Side-chain chemistry of a minibinder against kinase binding protein

This site on kinase binding protein posed a mixed chemical problem: its largely helical surface set exposed nonpolar and aromatic side chains among polar and charged ones. A binder had to cover the former without leaving the latter short of partners.

The target sequence was: MLLVFESQTHEAEKLIELLKKNGADAIFDESKTYGSNHISMALYQTVQAFKNKSNFADDFSLEYLIRLSGEKQISKALTFGVKNGSKRIGIIVDEEKKSNIINILGQPVAPGRYDKDFIIEYFEIVDIDNQIETEKKIFEKIALLNTKI

The starting minibinder, 77 residues long, was: SKKLTTEDKKEAQILLGELMLNGVPVKEVIKMGDDYEEGKISAKELVEKIGNKFIEIGAISPKAEEILKKLRKKYVN

Modelled complex:
């Protein structure tokens, strides 16, 4: 399931380790996504990559960032991760482990507040308000990873 | 009898990803996708299975609901 939290991240590396220990499968900066379709597509692609042994990373959480970013280069993938100063933490976690995450981060908030300027620059979007064309460009980039070694 | 176009396949994968996010077991979701790719079920059967699963769990985002309606119109009806 997807949980989103508003938080002022100070020690991101320690927070990431704590969340993984408590059952988080993926940890990402939700503000750098283009909404639920982007998040869902990246999840499906991550699971398929491990099933087909076409994953670029051994770590599921890192592979998820690779699929979100559409880039196998770890430095580019990590721009979608939680860092010091991140304000919107996205968590993918099994429902049975949800309470562990809530105990750490508090009450979740509604998803869907994203950083338009980041998305425009990173994905080279011409018209961010054209949702169909923006999603098409993002999904083309994500799908292109399946043609890389 | 119709096959999913490349674009419609991407949309179906979005729906399969949302089923996972809503707690449908990963093995079950992957099986639906694999059965279609292996020719064991049609595009119609895949879209029907996805739709029935969303009804069963009672949770679908507005954007995913829009995709599902589009795919149903094209492949089921």
């Amino acid at each position: 399931m997807l949980l989103v939290f508003e938080s002022q991240t100070h020690e991101a590396e320690k927070l990431i380790e704590l969340l993984k220990k408590n059952g988080a499968d993926a940890i990402f900066d939700e503000s750098k996504t283009y909404g639920s379709n982007h998040i869902s597509m990246a999840l499906y692609q991550t699971v398929q990559a491990f099933k087909n042994k076409s994953n670029f990373a051994d770590d599921f959480s890192l592979e998820y960032l690779i699929r979100l970013s559409g880039e196998k280069q770890i430095s580019k993938a990590l721009t979608f991760g939680v860092k010091n100063g991140s304000k919107r933490i996205g968590i993918i976690v099994d429902e049975e482990k949800k309470s562990n995450i809530i105990n750490i981060l508090g009450q979740p908030v509604a998803p869907g507040r994203y950083d338009k300027d980041f998305i425009i620059e990173y994905f080279e979007i011409v018209d961010i308000d054209n949702q169909i064309e923006t999603e098409k460009k993002i999904f083309e980039k994500i799908a292109l990873l399946n043609t890389k070694i | 009898s119709k096959k999913l176009t490349t674009e419609d396949k991407k949309e179906a994968q979005i729906l399969l990803g949302e089923l996972m996010l809503n707690g449908v077991p990963v093995k079950e979701v992957i099986k639906m996708g694999d059965d279609y790719e292996e020719g064991k079920i049609s595009a119609k059967e895949l879209v029907e299975k996805i739709g029935n699963k969303f009804i069963e769990i009672g949770a679908i985002s507005p954007k995913a609901e829009e995709i599902l309606k589009k795919l149903r119109k094209k492949y089921v009806n």

All structures and binding outcomes described here were predicted by computation, and none was measured. Each candidate was made from the current lead, initially the starting design, and compared with it.

With D34W and K63I in place, the binder was predicted to underperform the current lead. D34, in helix 2, had formed a salt bridge with target K51, and K63, in helix 4, had rested against target N37. Both charges gave way to nonpolar groups, but the new complex could not be modelled reliably, and neither substitution could be blamed alone.

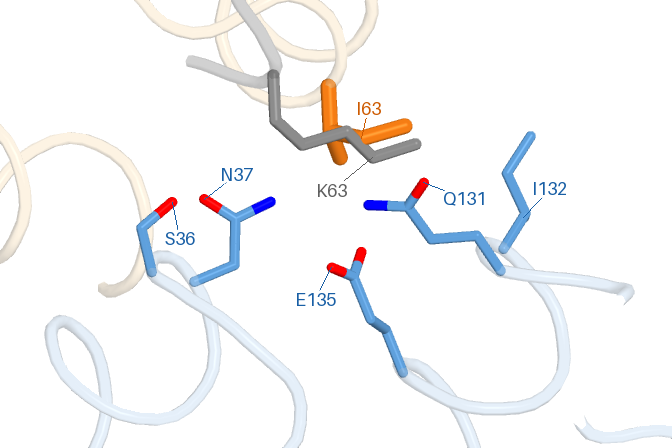
K63I near target S36, N37, Q131, I132 and E135, with the old side chain gray, the new one orange and target residues blue. Throughout, dashed lines are the polar contacts of just the one model drawn; the text follows the consensus of the predictions, so the two can differ.

The M20Y variant's predicted affinity decreased. M20, in helix 1, had fitted against target L43, Y44 and V47. The tyrosine's placement was uncertain, but a rigid ring with a hydroxyl may have suited this nonpolar patch less than flexible methionine did.

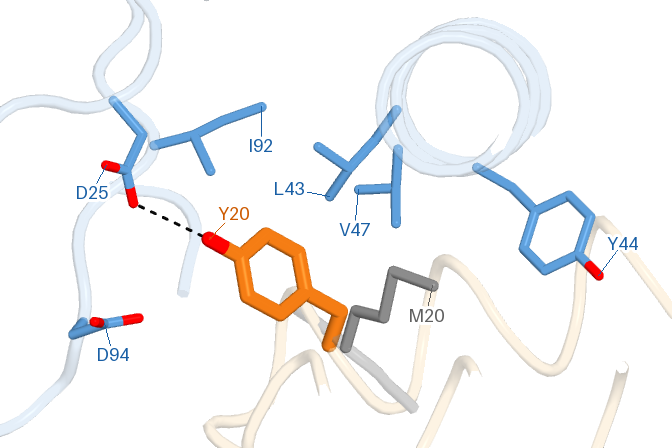
M20Y near target D25, L43, Y44, V47, I92 and D94.

The computed effect of V29W on binding was a reduction. V29, in helix 2, had leaned on target Y44. No dependable structure emerged with tryptophan, whose indole perhaps needed more room than the space beside that ring offered.

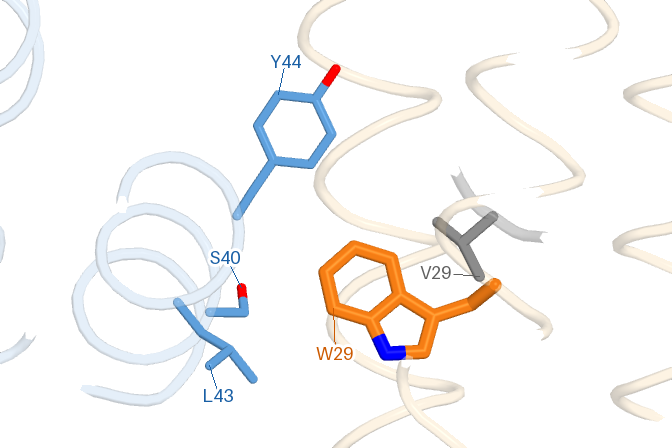
V29W beside target S40, L43 and Y44.

For K63L, modelled binding worsened. Leucine replaced the lysine that had lain against target N37, and the binding arrangement became unclear. A purely nonpolar side chain was plausibly a poor neighbour for the asparagine amide.

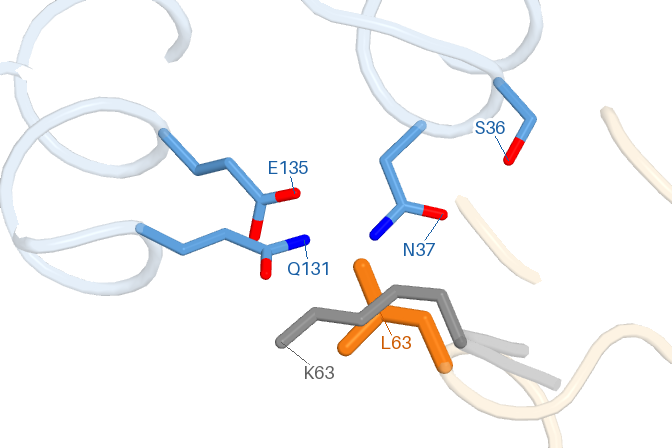
K63L near target S36, N37, Q131 and E135.

With G23N in place, the binder was predicted to outperform the current lead. This loop glycine had made no lasting contact with the target, whereas asparagine lay against target E95 and hydrogen-bonded to it, a natural pairing of amide donor and carboxylate acceptor. Nearby, binder L21 gained packing against target M1. G23N was carried forward.

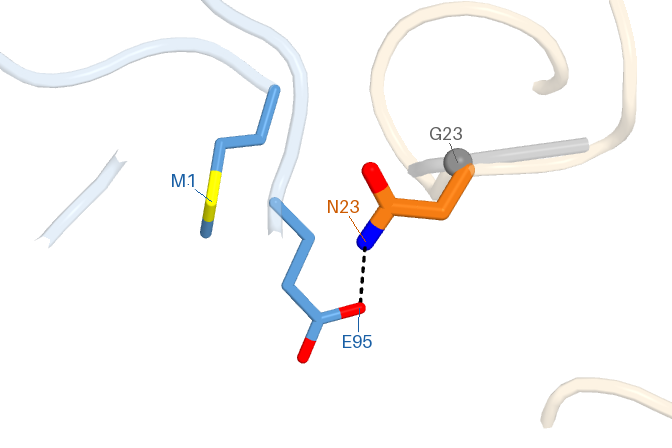
G23N with target M1 and E95.

The K63T variant's predicted affinity was maintained. Threonine exchanged lysine's packing against target N37 for a hydrogen bond to it, while binder I30 lost contact with target Y44. Gain and loss may have cancelled, and the lead kept K63.

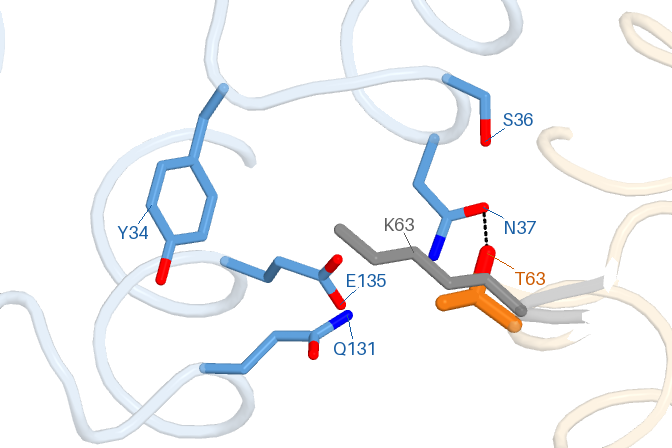
K63T near target Y34, S36, N37, Q131 and E135.

The computed effect of V26T on binding was neutral. Valine and the similarly shaped threonine both only grazed target V47 from helix 2, so the hydroxyl probably mattered little. Binder V29 picked up contact with target Y44, but the lead stayed unchanged.

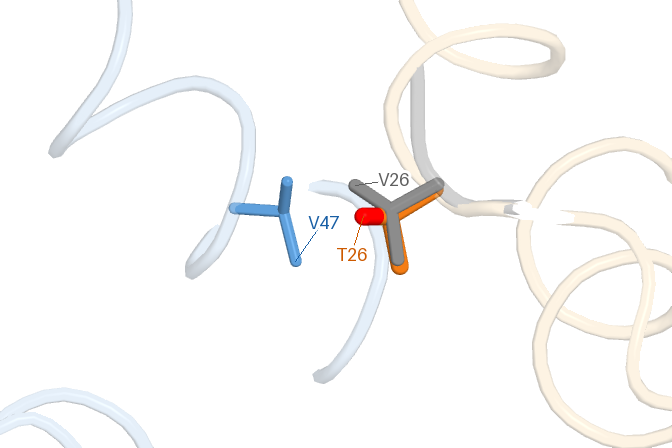
V26T beside target V47.

When M20Y was made on the lead carrying N23, modelled binding worsened sharply. Methionine had again nestled against target L43, Y44 and V47, and again the tyrosine variant could not be placed with confidence. The added loop contact evidently did not compensate.

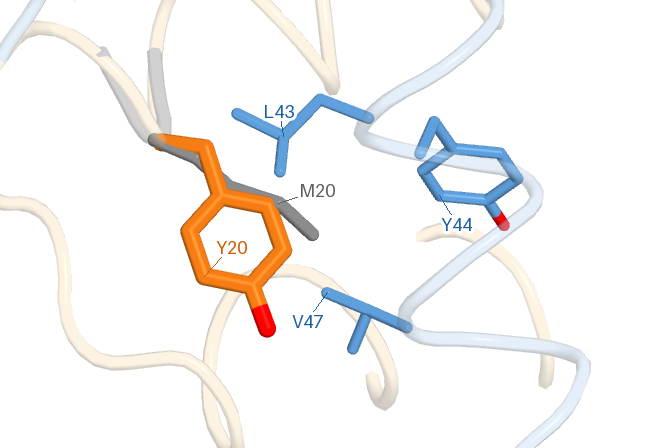
M20Y with target L43, Y44 and V47.

With K63S in place, the binder was predicted to outperform the current lead. Where lysine had simply packed against target N37, serine hydrogen-bonded to both target S36 and N37. Threonine had bonded only to the asparagine, so lacking its methyl group may have let serine's hydroxyl sit better at this polar spot. K63S joined G23N in the lead.

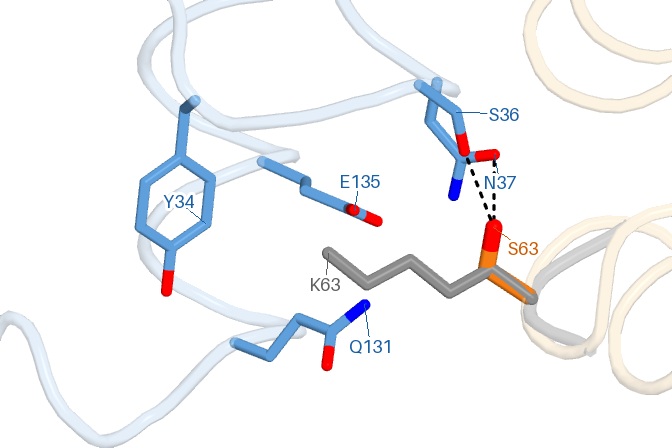
K63S near target Y34, S36, N37, Q131 and E135.

The I14H variant's predicted affinity decreased greatly. I14, in helix 1, had packed against target N37, M41 and F139. Histidine's contacts could not be established, but its flat, polar ring was probably a poor substitute for hydrocarbon beside methionine and phenylalanine.

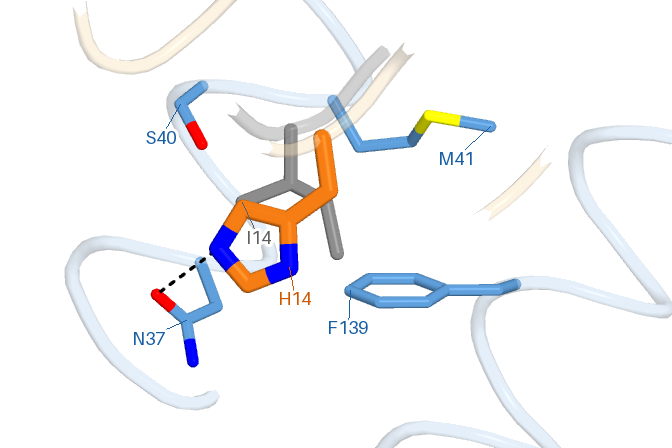
I14H among target N37, S40, M41 and F139.

The computed effect of I14R on binding was a large reduction. Isoleucine's fit against target N37, M41 and F139 gave way to an unreliable model. Arginine would presumably have forced both extra length and a charge into a mostly nonpolar space.

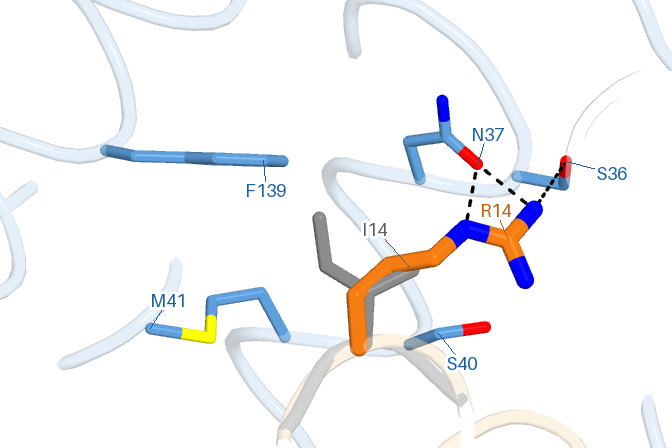
I14R among target S36, N37, S40, M41 and F139.

For I14V and I30L together, modelled binding improved greatly. The smaller V14 retained isoleucine's contacts with target N37, M41 and F139. In helix 2, L30 kept target V47 and K51 but gave up Y44 and Q48, while binder V29 gained contact with target Y44. The helices may have settled more comfortably, though the contacts explained neither the size of the gain nor which substitution supplied it. Both were carried forward.

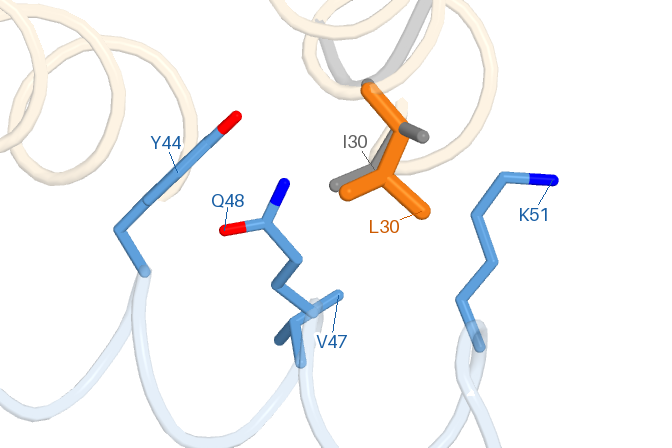
I30L with target Y44, V47, Q48 and K51.

With G17S in place, the binder was predicted to underperform the current lead by a wide margin. G17, in helix 1, had only brushed target S40, L43 and Y44, and the serine variant yielded no trustworthy complex. Glycine's light contact probably reflected a close approach with no room for a side chain.

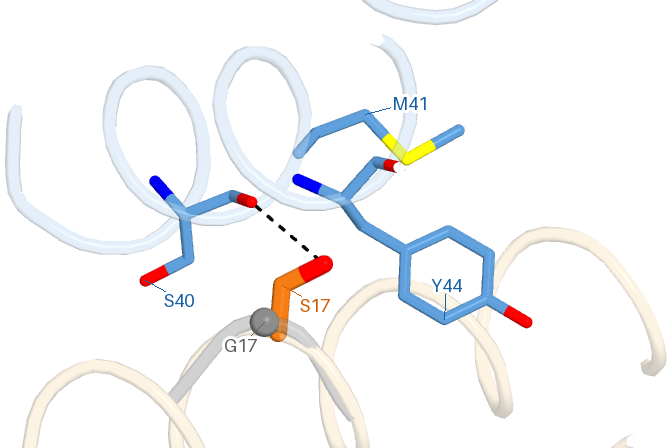
G17S near target S40, M41 and Y44.

The L30V variant's predicted affinity was maintained. The shorter valine still met target K51 but no longer reached V47, suggesting that the latter contact was dispensable at this position. The lead retained L30.

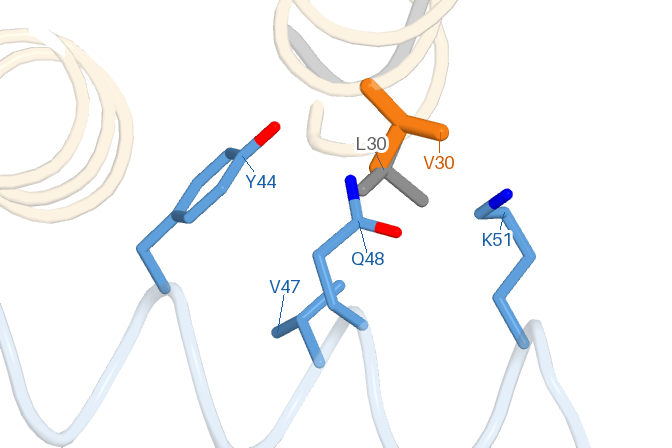
L30V with target Y44, V47, Q48 and K51.

The computed effect of K10W on binding was an improvement. K10, in helix 1, had lain across target M41, F139 and A143. Tryptophan kept those partners and added target E140, while binder E7 gained a salt bridge to target K136. The broad indole likely covered this largely nonpolar patch better than a slender, charged lysine. K10W entered the lead.

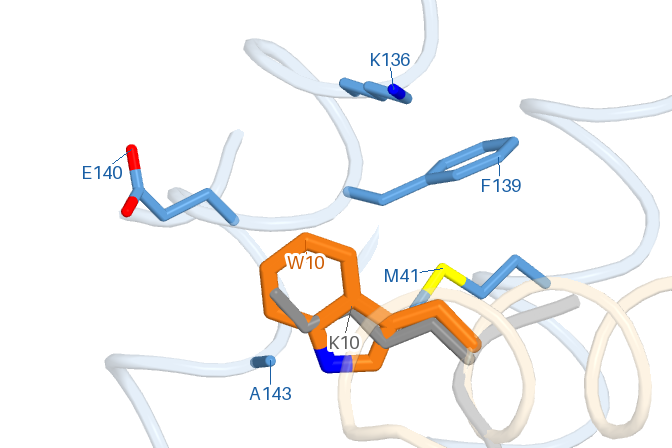
K10W with target M41, K136, F139, E140 and A143.

For A12V, modelled binding held. Although it lay in helix 1, this position made no persistent target contact as either alanine or valine, so the added hydrocarbon apparently had nothing to engage. A12 stayed.

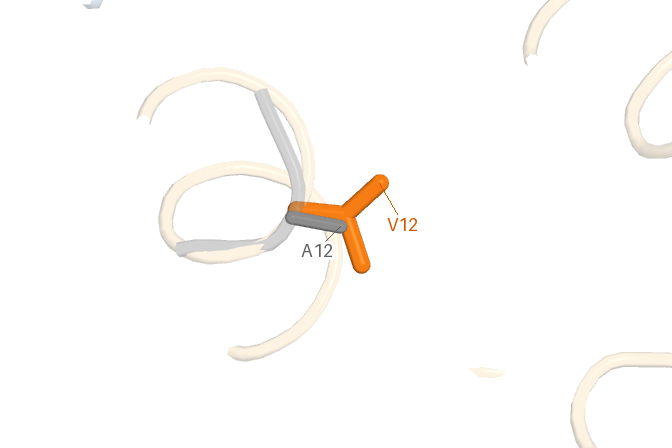
A12V, with no target residue close enough to be drawn.

With E7S in place, the binder was predicted to match the current lead. E7, in helix 1, had packed against target K136 and formed a salt bridge with it, whereas serine scarcely reached it. That ion pair seemed to contribute little, perhaps because water competed for both charges. E7 was retained.

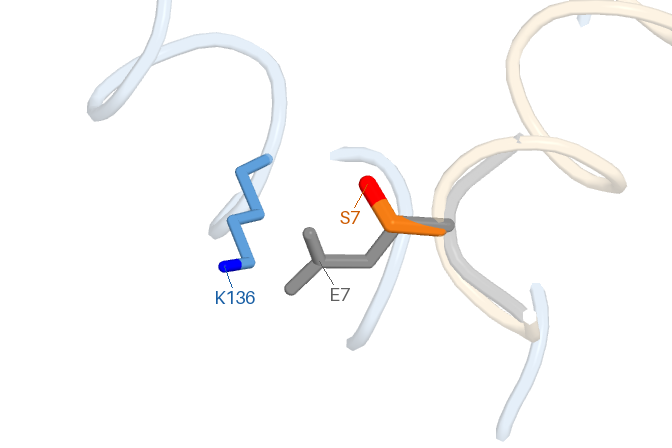
E7S beside target K136.

The A64K variant's predicted affinity was maintained. A64, in helix 4, had only skimmed target N37. Lysine packed against that residue and hydrogen-bonded to it and to target S36, and binder E18 gained a hydrogen bond to target S40. The added contacts did not explain the level outcome, although ordering and dehydrating a lysine may have offset them. The lead kept A64.

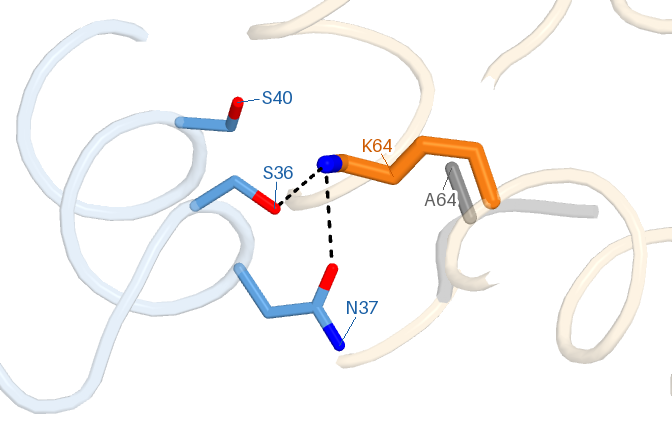
A64K with target S36, N37 and S40.

The best design overall carried K10W, I14V, G23N, I30L and K63S, and was predicted to bind far better than the start, with a confidently modelled interface. Its sequence was: SKKLTTEDKWEAQVLLGELMLNNVPVKEVLKMGDDYEEGKISAKELVEKIGNKFIEIGAISPSAEEILKKLRKKYVN

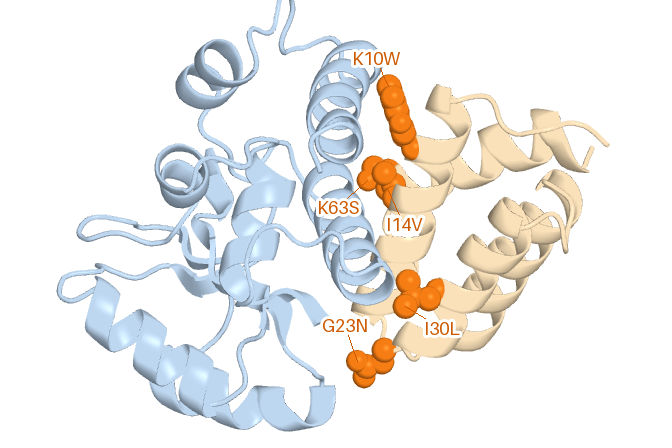
The whole final complex, with the target pale blue, the binder pale orange and side chains that differ from the start as orange spheres.

The predictions favored a nonpolar core carried by binder helix 1: a broad aromatic at position 10 over target M41, F139 and A143, a compact aliphatic at 14, glycine at 17, and flexible methionine at 20 against target L43, Y44 and V47. Binder Q13, L16 and L21 also lined this face but were never varied. In helix 2, the models favored valine over tryptophan at 29 and accepted leucine or valine at 30, while D34, never changed alone, paired with target Q48 and K51. Around the core they preferred short hydrogen-bonding side chains, with asparagine at 23 for target E95 and serine at 63 for target S36 and N37. The substitutions tried at binder positions 7, 12, 26 and 64 made little predicted difference. The choices the predictions disfavored were histidine or arginine at 14, even a side chain as small as serine at 17, bulky rings at 20 or 29, and a nonpolar residue such as leucine at 63.